# Reading a minibinder's interface with 3-dehydroquinate dehydratase

The binder covers a surface of bacterial 3-dehydroquinate dehydratase made up of an exposed strand, nearby loops and neighbouring helices. Every structure and binding outcome here is a computational prediction, not a measurement.

Target sequence: MSLTVTVLNGPNLNRLGKRQPDVYGSTTLVDVEDMIRREADELGVELQFFQSNHEGELIDAVHAAADAGHAVIINPGGFTHTSVALRDALAEIHDGAGFVEVHISNVHAREAFRHHSFLSPIALGVIAGLGTYGYVAALRYLATIAHPSA

Starting binder, 92 residues: SKETFDTLEEAIEFIKKFVKENNLVSPSSDDSYFEMIRYLLSSVSDGTAVIVVFASPDEDDNTAYLIIVRRKGDKIEVIIIKFESEYAKEFR

Backbone model:
């Protein structure tokens, strides 16, 4: 059966490729979408993409993914460290197909306030410091657990 | 492949040996990368995977390895999955 994954990007990710290239690189979010769609096509995985700077819109997108039974890949941006509301919404995903939390940078090597995640205690997996390839790693992990060969 | 270890440091040493024996690289320095793994694994719940990738540095080689590390009871589980991706090179 085919897997559908909703890919969510939180605040400021719409600026990817323009700001702090020594931290985030030059790859844009459109480039990420193109890259992961090609990987998903090879894996037979369907994707939906959404980015918002607005907490409520992300929560609504999480609810839509939960209702559809989709797995989630989420880069929550700064809401990682501040949003109990987003964590509570993702509990419905945790109860269903699960989610993988992605960060482009190594958040542990940065400011102390980036060290804590409200989301990681309920995530299927956490990926940090792989640059934009972290989205591919998340997709490959979700595909692996959806179609266990062993 | 799947391996289990009594301690995180044994798991890290296993991964380091695998990386060296297969001539693999990561997107950042190895020391920083392994410190990240230690930190993340200490802060997640049992069963939550910390997922990393190592890849061939060779321009003509699309080989990459997904390495999954998680606590499972009193043990550390490491799963290594080989795959190929044309995009692995774009992030090295």
């Amino acid at each position: 059966m085919s897997l559908t994954v909703t890919v969510l990007n939180g605040p400021n990710l719409n600026r990817l490729g323009k700001r702090q290239p020594d931290v985030y690189g030059s790859t844009t979010l459109v480039d990420v979408e193109d890259m992961i769609r090609r990987e998903a096509d090879e894996l037979g995985v369907e994707l939906q993409f959404f980015q918002s700077n607005h907490e409520g819109e992300l929560i609504d997108a999480v609810h839509a993914a939960a209702d559809a039974g989709h797995a989630v890949i989420i880069n929550p941006g700064g809401f990682t460290h501040t949003s109990v509301a987003l964590r509570d919404a993702l509990a419905e995903i945790h109860d269903g197909a699960g989610f993988v939390e992605v960060h482009i940078s190594n958040v542990h090597a940065r400011e102390a306030f980036r060290h804590h995640s409200f989301l990681s205690p309920i995530a299927l997996g956490v990926i940090a410091g792989l640059g934009t390839y972290g989205y591919v790693a998340a997709l490959r992990y979700l595909a692996t657990i959806a179609h266990p060969s062993a | 492949s799947k391996e289990t270890f009594d301690t995180l440091e044994e798991a890290i040493e296993f991964i380091k040996k695998f990386v060296k024996e297969n001539n693999l690289v990561s997107p950042s320095s190895d020391d920083s990368y392994f410190e990240m793994i230690r930190y993340l694994l200490s802060s997640v719940s049992d069963g939550t995977a910390v997922i990393v990738v190592f890849a061939s540095p060779d321009e003509d080689d699309n080989t990459a390895y997904l390495i999954i590390v998680r606590r499972k009871g009193d043990k550390i589980e490491v799963i290594i999955i080989k795959f190929e991706s044309e995009y692995a090179k774009e992030f090295r």

Each mutant is built from, and compared with, the best design so far, called the reference. At first, that is the starting binder. Mutations are always in the binder.

## Mutant 1

Binder loop residue V44 only grazes target S120 and V126, while I81, on strand 4, rests against target T144. What do V44->H and I81->S do?

Together they are expected to hurt binding. H44 gains a hydrogen bond to target S120, but S81 makes no lasting contact, and the salt bridge between binder E86 and target R38 disappears. The new bond probably cannot repay those losses.

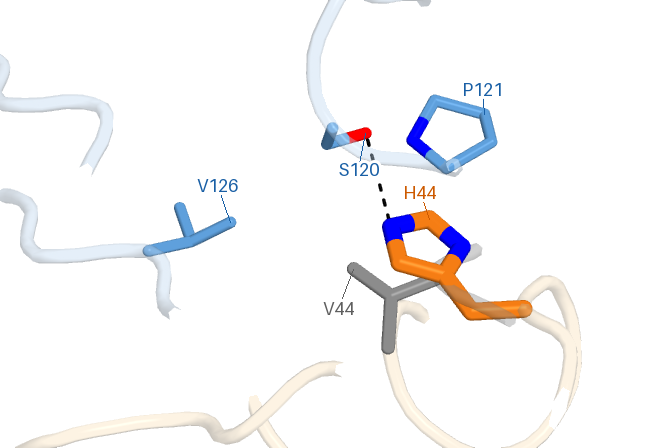
V44->H beside target S120, P121 and V126, with the old side chain gray, the new one orange and target residues blue. Only one of the repeated predictions is pictured each time, with dashes for its possible hydrogen bonds; the text goes by what most predictions agree on, which may be fewer bonds.

## Mutant 2

On binder helix 2, Y39 lies against target H108 and H115 and hydrogen-bonds to the H115 backbone. On strand 2, I51 touches target I127 and Y141 and pairs backbone to backbone with V126. Loop residue E86 forms a salt bridge with target R38. How do Y39->R, I51->T and E86->Q fare?

They are expected to hurt badly. R39 bonds to the backbone of target H108 but leaves H115. T51 keeps the strand pairing but loses target Y141, and uncharged Q86 cannot form the salt bridge. Three parts of the interface change, so the blame cannot be assigned.

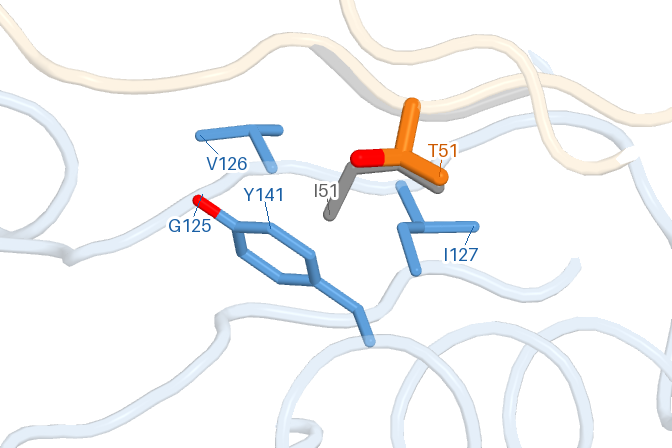
I51->T near target V126, I127 and Y141.

## Mutant 3

In the binder's tail, A88 touches target Y133, and F91 touches target M35, T132 and Y133. What follows from A88->G and F91->Y?

Predicted binding is about unchanged, and the reference stays. G88 hardly reaches the target, and Y91 retains only target Y133. The surrendered contacts seem to contribute little.

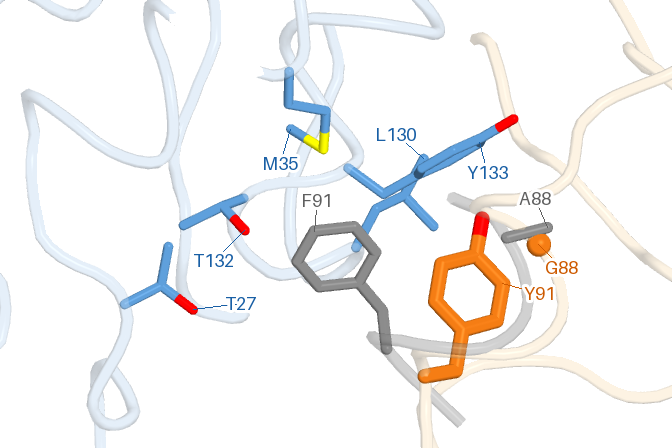
A88->G and F91->Y around target M35, T132 and Y133.

## Mutant 4

In the binder's sheet, A49 touches target Y141 and makes backbone hydrogen bonds with L124 and V126. L66 meets target A137, R140 and Y141, and F83 meets target Y133 and R140. Do A49->S, L66->V and F83->Y help?

The combination is expected to hurt. S49 and Y83 add hydrogen bonds to target Y141 and Y133, respectively, but the shorter V66 loses steady contact. Binder R70 and E84 also lose their bonds to target Y141 and R140. Poorer packing against this target helix is a plausible cause.

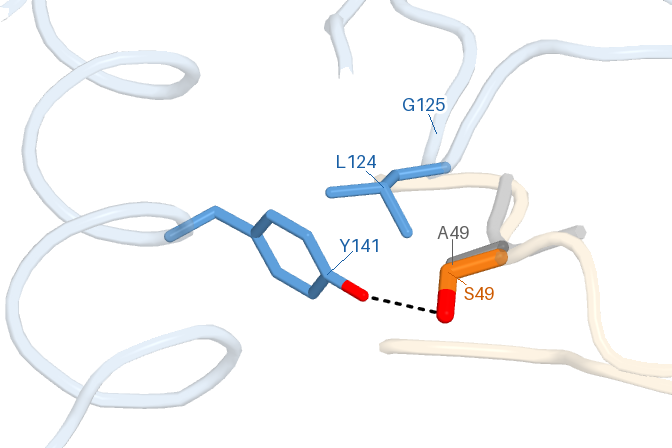
A49->S next to target L124, G125 and Y141.

## Mutant 5

Binder M36, on helix 2, sits against target N106 and A128. Loop residue S45 hydrogen-bonds to the backbone of target P121, and F83 leans on target Y133 and R140. What about M36->D, S45->A and F83->M?

This set is expected to hurt binding. D36 bonds to target N106 but leaves A128, A45 lacks the hydroxyl for its bond, and M83 keeps the phenylalanine's partners. Position 36 may suit a charge poorly, since stripping water from a carboxylate is costly.

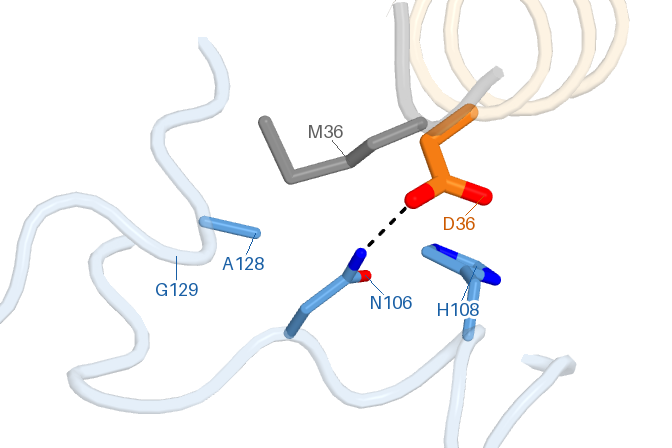
M36->D among target N106, H108 and A128.

## Mutant 6

Binder A49 sits beside target Y141 where the two chains' strands pair, and I81 contacts target T144. What is the effect of A49->L with I81->S?

The pair is expected to hurt severely. L49 keeps the backbone bonds and adds packing on target L124, but binder R70 loses its bond to target Y141, and S81 lets go of T144. Leucine may crowd the strand junction while serine removes useful nonpolar contact.

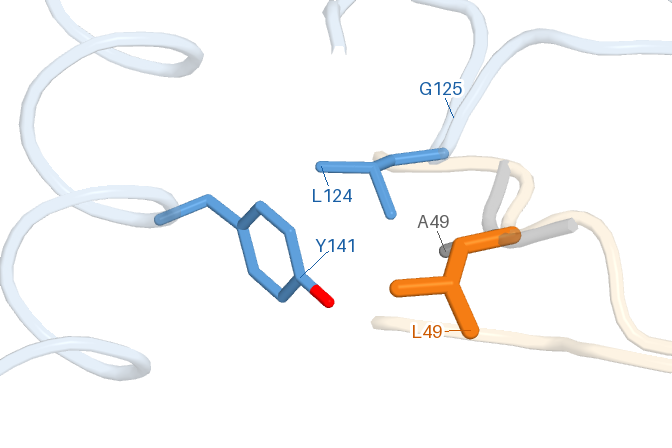
A49->L beside target L124, G125 and Y141.

## Mutant 7

On binder helix 2, M36 contacts target N106 and A128, and L40 contacts target V126. On strand 3, I68 meets target Y141. How does the binder take M36->I, L40->I and I68->F?

All three are hydrophobic swaps, yet they are expected to hurt greatly. I36 loses target A128, while I40 adds H108. F68 still touches target Y141, but binder R70's bond to it goes. Shape probably matters: isoleucine branches near the backbone and suits helices less well, and phenylalanine needs more room.

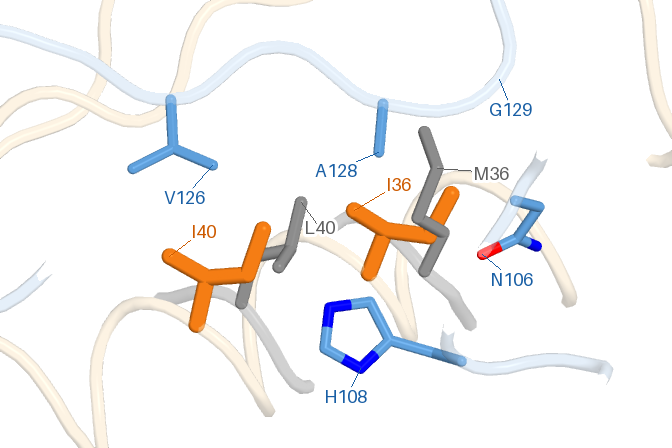
M36->I and L40->I near target N106, H108, V126 and A128.

## Mutant 8

Binder M36 lies on target N106 and A128, A49 on target Y141, and A88 on target Y133. Where do M36->I, A49->L and A88->V lead?

They too are expected to hurt. I36 trades target A128 for H108, L49 adds target L124, and V88 has no stable contact. Binder S45 and T48 lose their bonds to the backbones of target P121 and A123, suggesting that the loop before strand 2 is displaced.

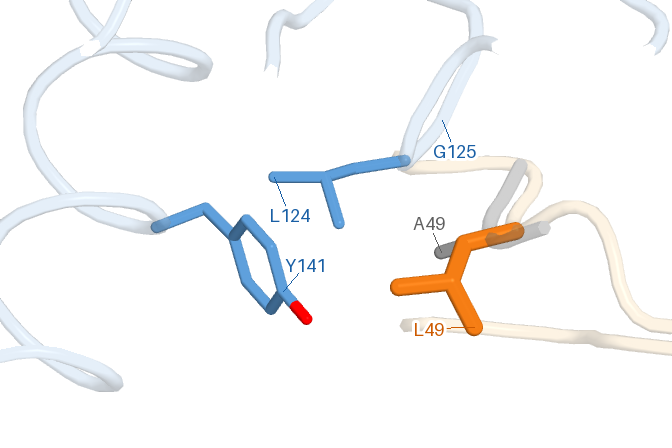
A49->L with target L124, G125 and Y141.

## Mutant 9

Binder Y39 contacts target H108 and H115, bonding to the latter's backbone, and I51 contacts target I127 and Y141. What happens with Y39->F and I51->F?

The two phenylalanines are expected to hurt a great deal. F39 touches both histidines but loses the hydrogen bond. F51 adds target G125, while binder A49 loses target Y141 and binder L66 loses target A137 and R140. The larger ring at 51 may wedge the surfaces apart, though the missing hydroxyl at 39 could also matter.

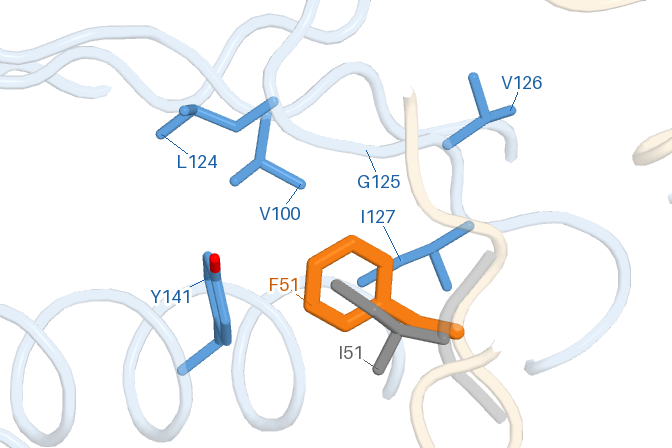
I51->F among target G125, V126, I127 and Y141.

## Mutant 10

Binder S32, on helix 2, just brushes target N106, and E90, in the tail, has no persistent target contact. What comes of S32->E and E90->L?

They are expected to help, and this mutant becomes the reference, carrying both mutations forward. E32 still only brushes target N106, and L90 makes no steady contact, so the contacts do not explain the gain.

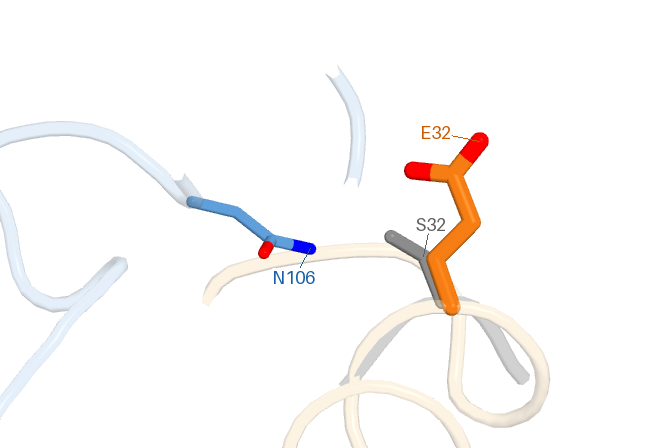
S32->E near target N106.

## Mutant 11

Binder E35 skims target H108, and A49 touches target Y141. Tail residue Y87 lies against target M35, R38, E39 and Y133, hydrogen-bonding to R38. How do E35->D, A49->S and Y87->R compare?

They are expected neither to help nor to hurt, and are not kept. D35 remains peripheral, and S49 preserves the strand pairing. R87 keeps the tyrosine's packing partners and forms salt bridges with target E39 and E42, but lies near positive R38. Attraction and repulsion may roughly cancel.

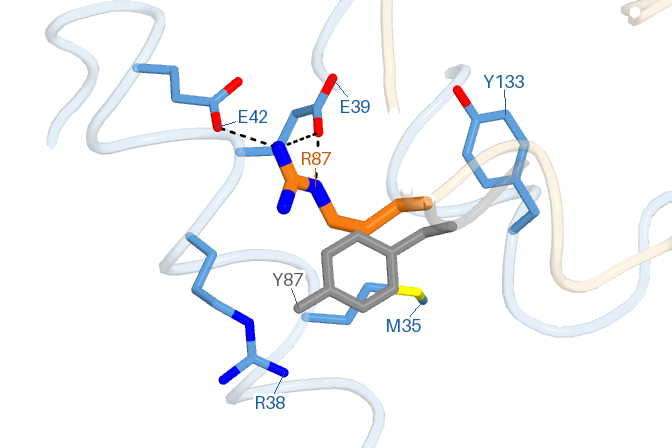
Y87->R amid target M35, R38, E39, E42 and Y133.

## Mutant 12

Binder M36 meets target N106 and A128, and S45 bonds to the backbone of target P121. What do M36->N and S45->G change?

Little difference in binding is expected, so the reference stands. N36 hydrogen-bonds to the backbone of target A128, while G45 scarcely touches the target. Position 36 apparently can accept a neutral polar group, and the bond from S45 seems dispensable in this setting.

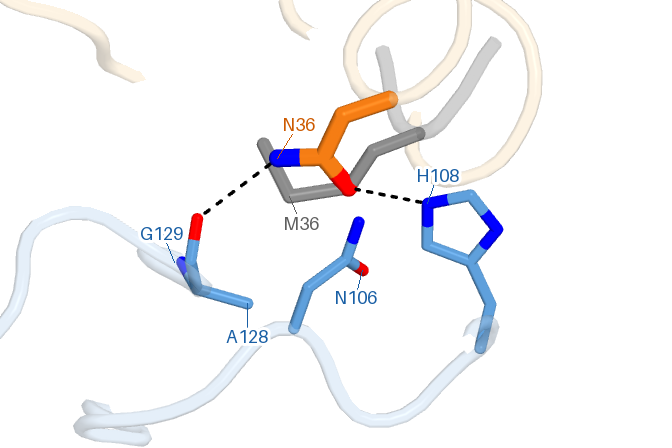
M36->N beside target N106, H108 and A128.

## Mutant 13

Binder E35 skims target H108, and V53, on strand 2, touches target L130 and Y133. In this reference, F91 contacts only target Y133. What results from E35->G, V53->A and F91->L?

The trio is expected to help, and all three enter the new reference. G35 makes no steady contact, while A53 and L91 stay on target Y133, now joined by binder L90. Smaller side chains may let the tail settle around that ring, although no single mutation can be credited.

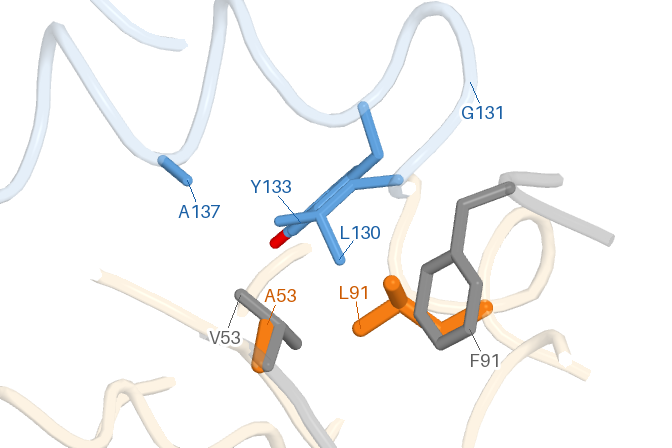
V53->A and F91->L around target L130, Y133 and A137.

## Mutant 14

Binder M36 rests on target N106 and A128, and tail residue S85 hydrogen-bonds to target E39 and Y133. Is anything gained from M36->D and S85->N?

Both together are expected to hurt. N85 preserves the serine's contacts, whereas D36 bonds to target N106 and loses A128, and binder L40 shifts from target V126 to H108. Since asparagine at 36 is tolerated in mutant 12, aspartate's charge is a likely culprit.

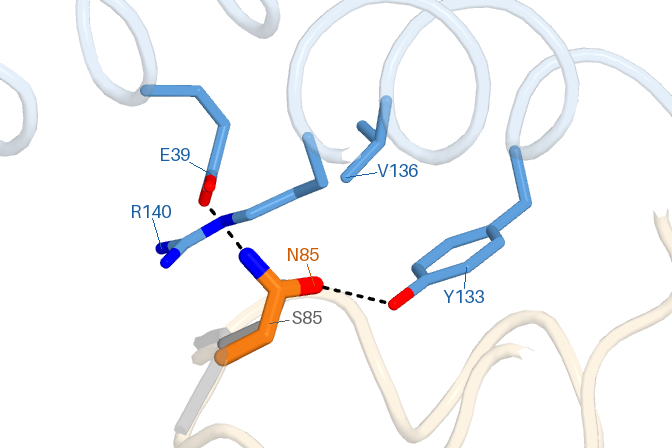
S85->N near target E39, Y133 and R140.

## Mutant 15

Binder M36 and S85 have those same partners, and Y87 spans target M35, R38, E39 and Y133. What if M36->D and S85->N are joined by Y87->N?

Again the mutations are expected to hurt. D36 bonds to target N106, and N85 keeps its two hydrogen bonds. N87 bonds to target E39 but gives up R38. The mutant already fares worse without Y87->N, so that mutation's own cost is unclear.

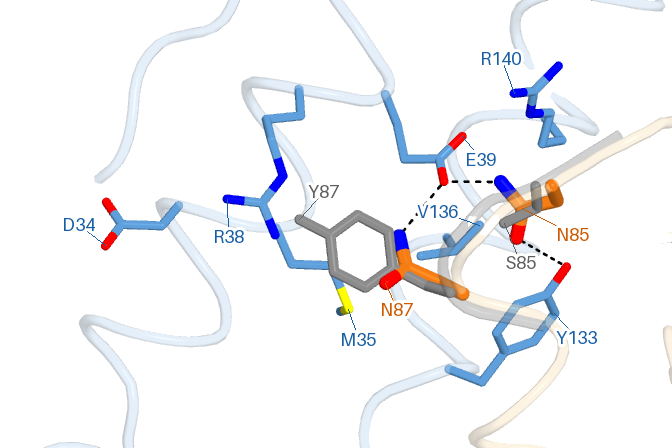
S85->N and Y87->N by target M35, R38, E39 and Y133.

## Mutant 16

Binder Y39 engages target H108 and H115, and I51 nestles against target I127 and Y141. How do Y39->V and I51->K turn out?

They are expected to hurt heavily. The mutant cannot be placed reliably on the target, so its contacts are unknown. Plausibly, valine is too short to replace tyrosine, and lysine brings a charge into a nonpolar site.

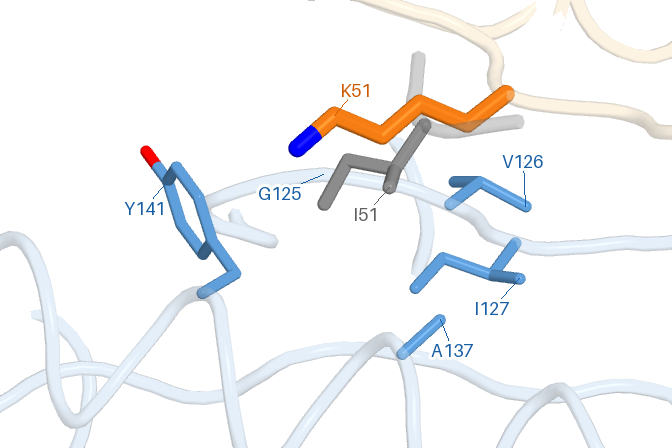
I51->K with target V126, I127, A137 and Y141.

## What the target wants

The best design is mutant 13, which carries S32->E, E35->G, V53->A, E90->L and F91->L. It is predicted to bind far better than the starting binder, with a confidently modelled interface.

Final sequence: SKETFDTLEEAIEFIKKFVKENNLVSPSSDDEYFGMIRYLLSSVSDGTAVIVAFASPDEDDNTAYLIIVRRKGDKIEVIIIKFESEYAKLLR

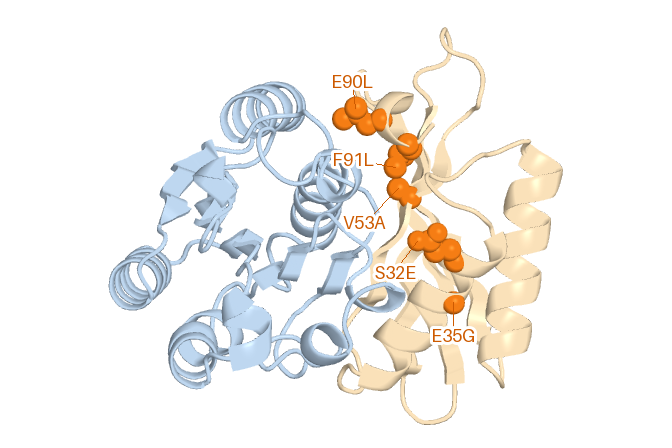
The whole final complex, with the target pale blue, the binder pale orange and side chains that differ from the start as orange spheres.

The predictions favor keeping the strand pairing of binder positions 49 and 51 with target L124 and V126, using a small residue at 49 and isoleucine at 51. Binder L66, I68, I81 and F83 supply nonpolar packing along the target surface from Y133 to T144. On helix 2, the favored arrangement has tyrosine at 39 against target H108 and H115, leucine at 40, and methionine or perhaps asparagine at 36.

Around target Y133, the best design has alanine at binder position 53 and leucines at 90 and 91, with S85, E86 and Y87 engaging target R38 and E39.

The predictions discourage aspartate or isoleucine at binder position 36, leucine at 49, serine at 81, and replacing Y39 and I51 together. Because every mutant combines mutations, these preferences remain inferences. Across them, an added hydrogen bond or extra bulk is no guarantee of better predicted binding when existing contacts are lost.